A nanobody against a bacterial plasmid stabilization protein

The only tryptophan in the target, a bacterial plasmid stabilization protein, sat on a strand at the edge of an otherwise mostly helical site. Beside it, the helices presented a patch of leucines with arginines on one side and a run of acidic residues on the other.

Target sequence: MKIIWSPTARSKTRQILEYISKDNTDAALALLDQFEEKVEELRQNPLVGRVLPETNNQSIREIVVRKNYGVIYEVFQNSIEILTVRHFRQDFSISKL

Starting nanobody sequence: QVQLQESGGGLVQPGGSLRLSCAASGFTFSDYGISWVRQAPGEGREWVSTITWRNGLAYYADSVEGRFTIARDNVKNTLYLLMDSLKSDDTAVYYCARFDDSSTDEPSFYWGQGTQVTVSS

Predicted complex (target, then binder):
């Protein structure tokens, strides 16, 4: 099972890291480690994330990382694409996929 | 025991280049994301770059994007930072850091001793 990080997902991750690191570099780096760990778990369990009903696509799912972050991904036959990352209390809308 | 040893720092003119190395031991290097963090005198730590463990994705702070390149060699257990187009603002002690997996809610890291980079005209 191949994991592909889209350009949007990488850009959003970088933005979150940059924002947090200005106040707490250790927290930013720990969050990135948690993103990587949780995304890696999808290889063994691709359908663990909740379906996002607004997409009308049961292959587009979200897992939660560190309570406040969502990783939105799509499941294909032989791959998982990480579509974007969001903070639940910030203006990162799903329309920006 | 987790050990990180930075090297490759030095004095360089603006516009110059340096290659930093971080030799790692005491853990399975390929299982951890590793970061470069720098600290100038009298300042807090500033995140520079991170390379992730399983997918090898590289992330850079805005201040170094396009000028620095992070790489890892999982065979030699070594992290690298290639620094190009160096500016006086890049003057700092550079550390490599690995997440301390004994804490999930209180972020903690193993740090090396650092290597000094000085950019002066």
């Amino acid at each position: 099972m191949k994991i592909i990080w889209s350009p949007t997902a990488r850009s959003k991750t970088r933005q979150i890291l940059e924002y947090i690191s200005k106040d707490n570099t250790d927290a930013a780096l720990a969050l990135l480690d948690q993103f990587e760990e949780k995304v890696e778990e999808l290889r063994q369990n691709p359908l663990v994330g909740r379906v996002l009903p607004e997409t009308n696509n049961q292959s587009i799912r979200e897992i939660v990382v560190r309570k406040n972050y969502g990783v939105i991904y799509e499941v294909f036959q032989n791959s998982i694409e990480i579509l974007t990352v969001r903070h639940f209390r910030q203006d990162f809308s799903i329309s920006k996929l | 025991q987790v050990q990180l040893q930075e090297s490759g720092g030095g004095l360089v003119q603006p516009g110059g280049s340096l290659r930093l190395s971080c030799a790692a031991s005491g853990f399975t290097f390929s299982d951890y994301g590793i970061s470069w963090v720098r600290q100038a005198p009298g300042e807090g730590r500033e995140w520079v770059s991170t390379i992730t463990w399983r997918n090898g994705l590289a992330y850079y702070a805005d201040s170094v994007e396009g000028r620095f390149t992070i790489a890892r060699d999982n065979v030699k257990n070594t992290l690298y930072l290639l620094m190009d187009s160096l500016k006086s603002d890049d003057t700092a002690v550079y550390y490599c850091a690995r997440f301390d997996d004994s804490s999930t809610d209180e972020p903690s890291f193993y740090w090396g001793q650092g290597t000094q980079v000085t950019v002066s005209s």

All structures here were modeled, and the effects on binding are estimates from those models that have not been tested by experiment. Residues are numbered sequentially along each chain, not by an antibody scheme.

The starting nanobody used its framework as well as its loops. Framework residues V37, R45 and W47 met target T25, D26, L17 and L29, while CDR2 reached from the tryptophan, target W5, across L32 to E36 and E40. CDR3 covered target D26, L29, A30 and D33. This design served as the current lead until a mutant ranked above it.

With T104->F in CDR3, the binder was predicted to bind the target worse. The threonine had made no consistent contact, and the phenylalanine mutant could not be placed on the target with confidence, so the contacts offered no explanation. The starting design remained the current lead.

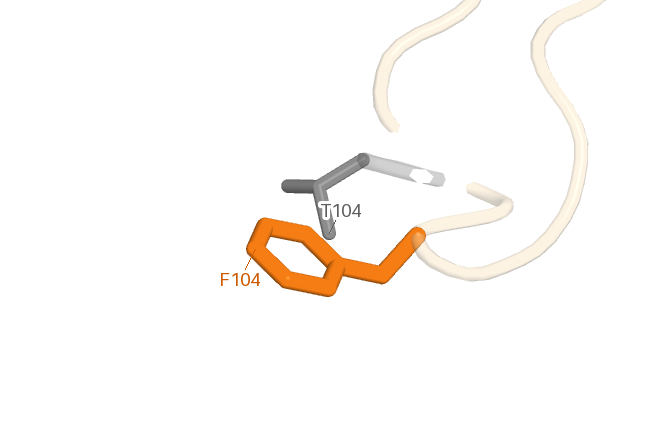
T104->F, with the old side chain in gray and the new one in orange; target residues are blue in close-ups, but none is near enough to be drawn here. These views use one predicted model apiece and draw its polar contacts as dashes; the text follows the consensus of the predictions, so the two can differ.

The CDR2 mutant T52->N underperformed the current lead in the predictions. The threonine had rested against target L32 and E36, and the mutant gave no reliable pose. Asparagine is also polar but lacks threonine's methyl group and branching near the backbone, so it may have fitted less well beside the leucine.

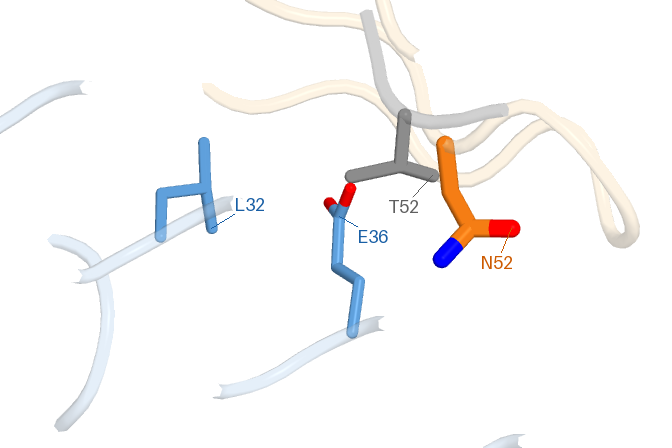
The T52->N mutation beside target L32 and E36.

The F99->R variant, in CDR3, was predicted to bind far more tightly than the current lead. The phenylalanine had lain against target A30 and D33, putting a nonpolar ring next to a carboxylate. Arginine kept both contacts and added a salt bridge to D33, and binder W53 also came to rest on that aspartate. The likely advantage was a side chain long enough to preserve the packing while answering the charge. This mutant became the current lead.

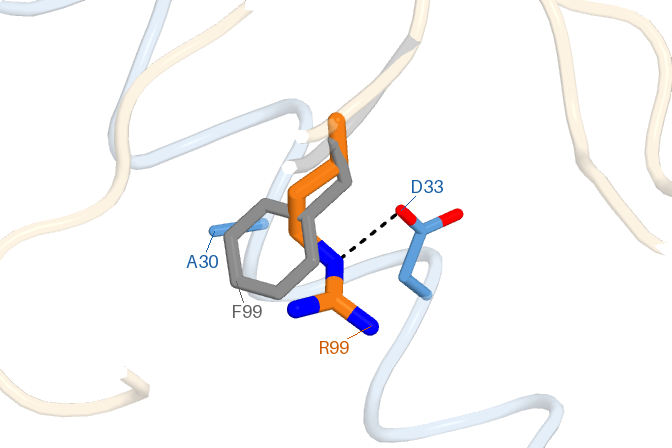
The F99->R mutation with target A30 and D33.

Modeling W53->P + L57->P, both in CDR2, suggested far poorer binding. Binder W53 had covered target D33, E36 and E37, and binder L57 had leaned on target W5 and R10. With the prolines, no dependable complex emerged. Proline restricts the backbone and removes its amide hydrogen, so the loop may have lost its shape as well as its packing, though this pair alone could not say which mutation was responsible.

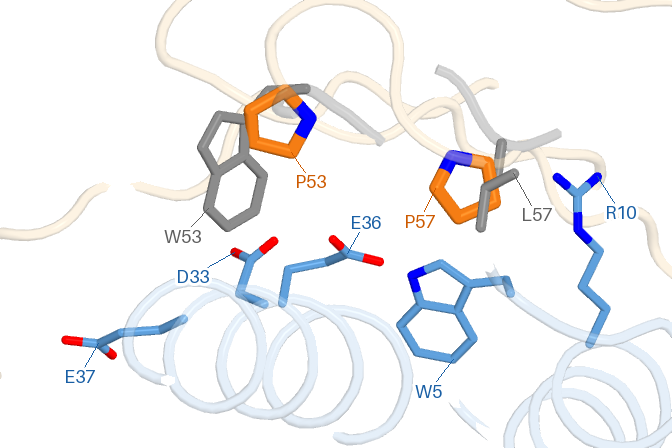
W53->P + L57->P, shown with target W5, R10, D33, E36 and E37.

With R99->Q engineered into the binder, the target was expected to find it a looser partner. Glutamine still touched target A30 but lost the packing and salt bridge with D33, and binder W53 lost its contact with that aspartate too. A long, polar but neutral side chain was evidently no substitute, which suggested that the positive charge mattered. R99 stayed.

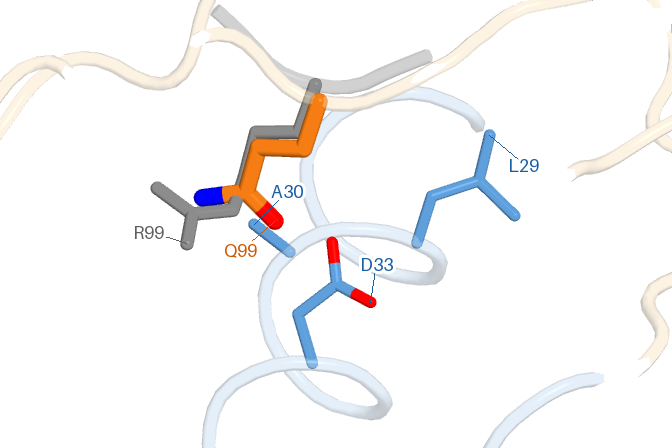
The R99->Q mutation near target L29, A30 and D33.

With L57->P alone in place, the binder was predicted to bind far worse. The leucine had packed against target W5 and R10, whereas the mutant had no trustworthy pose. This proline was therefore enough for a large loss by itself, perhaps through both lost packing and a distorted backbone. The separate effect of proline at binder position 53 remained unknown.

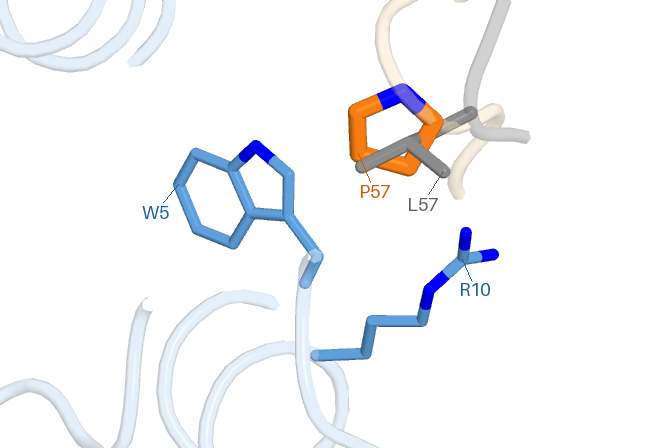
The L57->P mutation beside target W5 and R10.

The double mutant R54->N + F109->L performed like the current lead in the predictions. In CDR2, the arginine's packing against target E40 gave way to a hydrogen bond from asparagine. In CDR3, leucine covered target D26 and L29 as the phenylalanine had. Binder V37 and R45 lost their contacts with target T25, and binder W47 its contact with target L29, without an evident net cost. Neither mutation was carried forward.

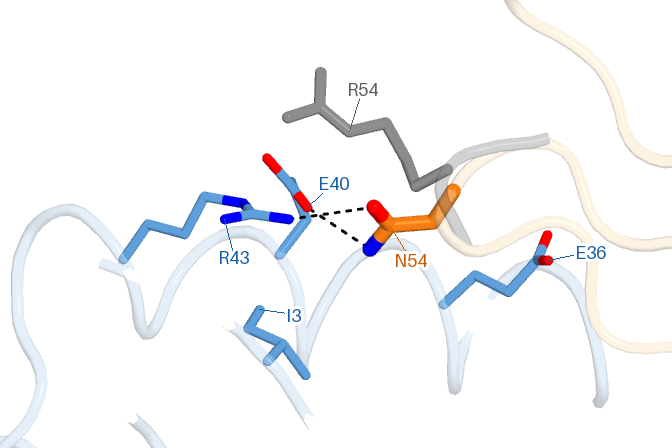
R54->N from the double mutant, with target I3, E36, E40 and R43.

The T52->S variant was predicted to bind far less tightly than the current lead. In that design the threonine both hydrogen bonded to target E36 and packed against L32 and E36. Serine kept the hydrogen bond but lost the packing, and binder W53 also came away from target E36. Since the two side chains differ only by a methyl group, that small nonpolar piece probably filled a space at the interface and helped seat the loop.

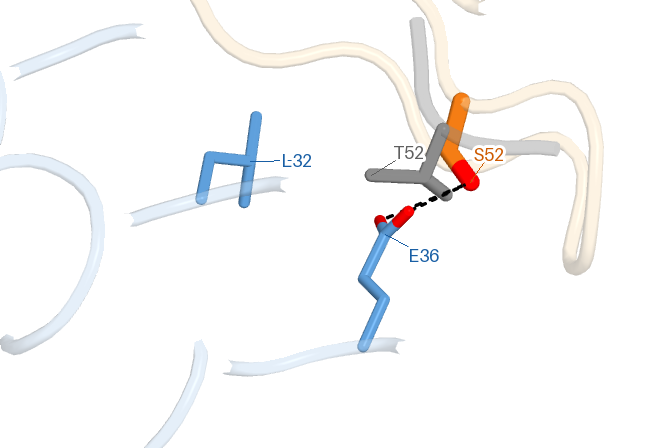
The T52->S mutation with target L32 and E36.

Modeling R54->N by itself suggested essentially unchanged binding. Asparagine again replaced packing on target E40 with a hydrogen bond, while binder W53 gained contact with target E40 and lost it with D33. This looked like an even exchange, and it implied that a nearby acid did not make a positive charge necessary here. The current lead kept R54.

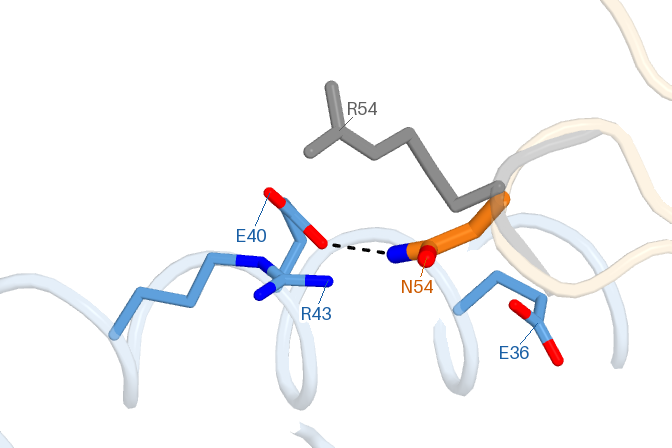
The R54->N mutation near target E36, E40 and R43.

With T52->R built in, the binder was expected to be a far looser partner for the target. Threonine had fitted against target L32 and hydrogen bonded to E36, but the arginine mutant could not be positioned reliably. Although arginine could in principle pair with the glutamate, there was probably too little room. Taken with asparagine and serine, this pointed to a position that needed threonine's particular size and shape.

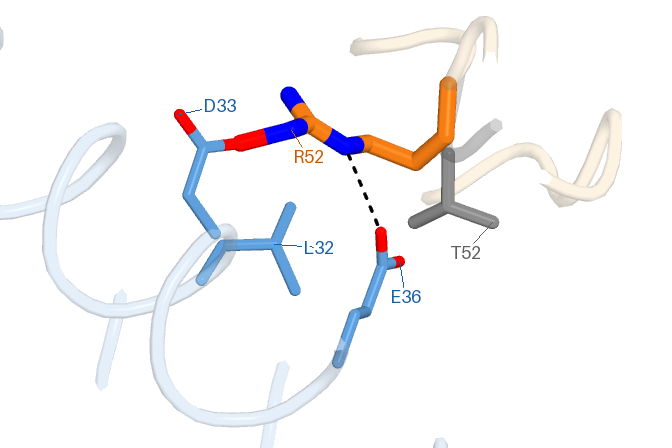
The T52->R mutation beside target L32, D33 and E36.

With T104->F placed in the current lead, which now carried R99, the binder was predicted to bind far better. Where threonine had made no lasting contact, the ring lay across target A30, D33, Q34 and E37. Neighboring binder D105 gained a salt bridge to target R66, although binder W53 and R99 no longer packed against target D33. The same mutation had ranked worse in the starting design, which differed only at position 99, so its value depended on that residue. Perhaps arginine held CDR3 where the ring could reach the helix. This mutant became the current lead.

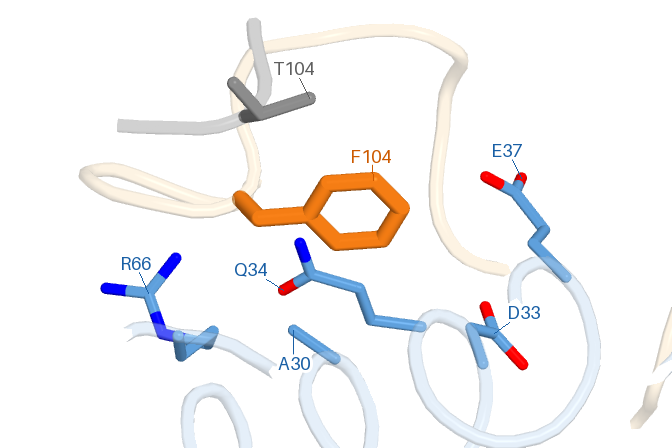
T104->F, shown with target A30, D33, Q34, E37 and R66.

The mutant F104->L fell short of the current lead in predicted binding. Leucine retained contact with target Q34 but no longer reached A30, D33 or E37, and a salt bridge between binder R54 and target E40 also disappeared. Hydrophobicity alone seemed insufficient, probably because a broad, flat ring spans neighboring helical turns better than a branched side chain does. F104 stayed.

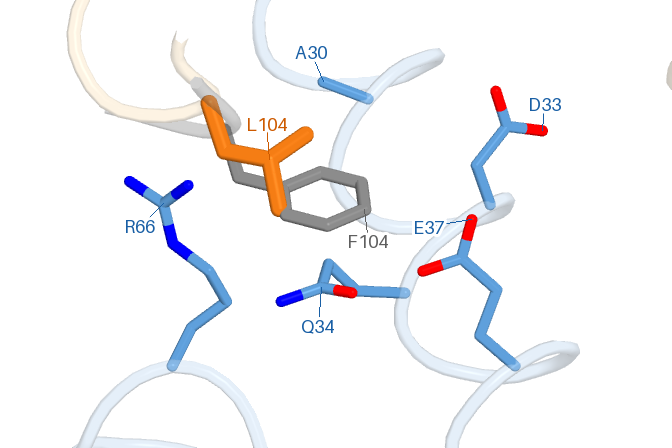
F104->L, shown with target A30, D33, Q34, E37 and R66.

The S35->T variant, in CDR1, was computed to bind far less tightly than the current lead. Both serine and threonine touched target L29, but the surroundings changed: binder V37 lost target T25, binder W47 lost target L29, and binder F104 lost target D33. The added methyl group may have crowded a closely fitted spot and eased the surfaces apart. The serine was retained.

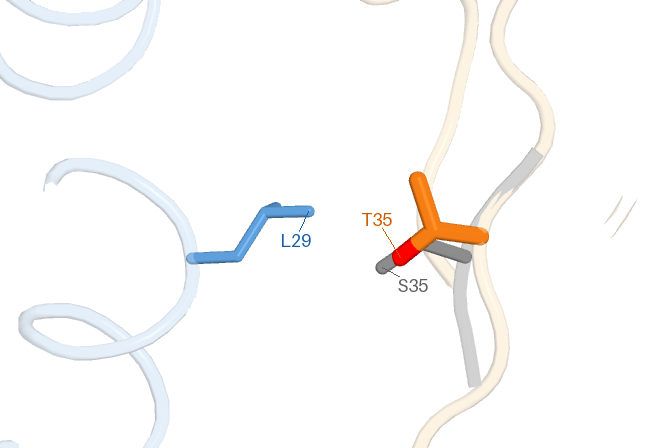
The S35->T mutation beside target L29.

Modeling T50->S + A58->K, both in CDR2, suggested better binding. The threonine had packed against target L32, whereas serine only grazed L29 and L32. Neither alanine nor lysine at binder position 58 made a persistent contact, and binder R54 lost its salt bridge to target E40, so the contacts did not explain the gain. Serine might have relieved crowding, or lysine might have complemented the site's acidic character from a distance, but neither was tested alone. Both were carried forward in the new current lead.

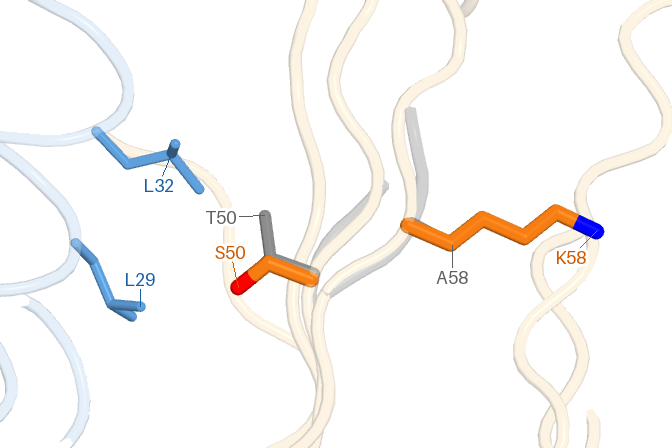
T50->S + A58->K, shown with target L29 and L32.

With F104->Y introduced, the target was expected to find the binder about as tight a partner as before. Tyrosine preserved the packing across target A30, D33, Q34 and E37 and the backbone hydrogen bond to R66, and added a hydrogen bond to E37. That bond may only have repaid the cost of taking the hydroxyl out of water, leaving the ring as the useful feature. The current lead kept phenylalanine.

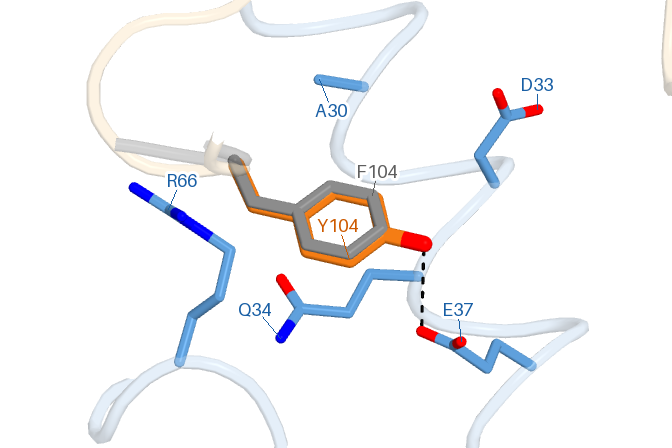
F104->Y, shown with target A30, D33, Q34, E37 and R66.

The double mutant G33->H + L57->Y underperformed the current lead in the predictions. In CDR1, glycine had only brushed target D33, whereas histidine hydrogen bonded to it and packed against L32, D33 and E36. In CDR2, tyrosine kept the leucine's contacts with target W5 and R10 and added a hydrogen bond to the W5 backbone. Binder R54 regained its salt bridge to target E40 but came close to the like charge of target R43. Meanwhile binder W53, R54 and N55 all lost their backbone hydrogen bonds to target E36. The added bulk may have displaced CDR2 from that glutamate, though neither mutation could be blamed separately, and both were left out.

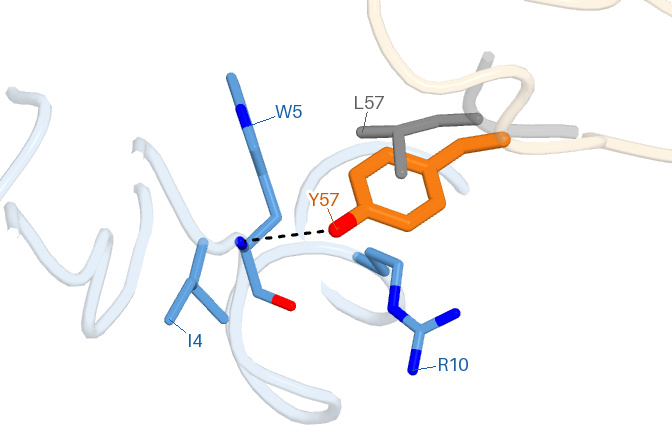
L57->Y from the double mutant, with target I4, W5 and R10.

The best design overall carried T50->S + A58->K + F99->R + T104->F. It was predicted to bind far better than the starting nanobody, and its interface was modeled with confidence.

Final nanobody sequence: QVQLQESGGGLVQPGGSLRLSCAASGFTFSDYGISWVRQAPGEGREWVSSITWRNGLKYYADSVEGRFTIARDNVKNTLYLLMDSLKSDDTAVYYCARRDDSSFDEPSFYWGQGTQVTVSS

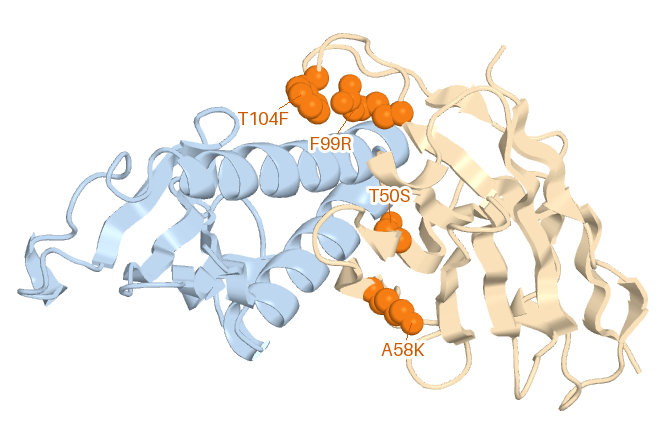
The whole final complex, with the target in pale blue, the binder in pale orange and the side chains that differ from the start as orange spheres.

For this target, the predictions favored a CDR3 that met the acidic helix with both charge and a flat surface. That meant arginine at binder position 99, paired in the final model with target D33 and E37, and, with that arginine present, phenylalanine or tyrosine at 104. In CDR2 they favored threonine at 52 against target L32 and E36, leucine at 57 against target W5 and R10, and a backbone at 53 to 55 able to hydrogen bond to target E36. Serine suited binder position 35 beside target L29, and serine at 50 with lysine at 58 was favored as a pair. Binder V37, R45, W47, Y59 and D62 supplied much of the remaining interface but were never varied, while positions 54 and 109 tolerated asparagine and leucine, respectively.

The predictions argued against proline at binder position 57, glutamine or phenylalanine at 99, leucine at 104, and the bulkier pair at 33 and 57. They also argued for leaving the closely fitted positions alone, since every replacement tried at 52 lowered predicted binding, and a single methyl group removed there or added at 35 was enough for a large loss.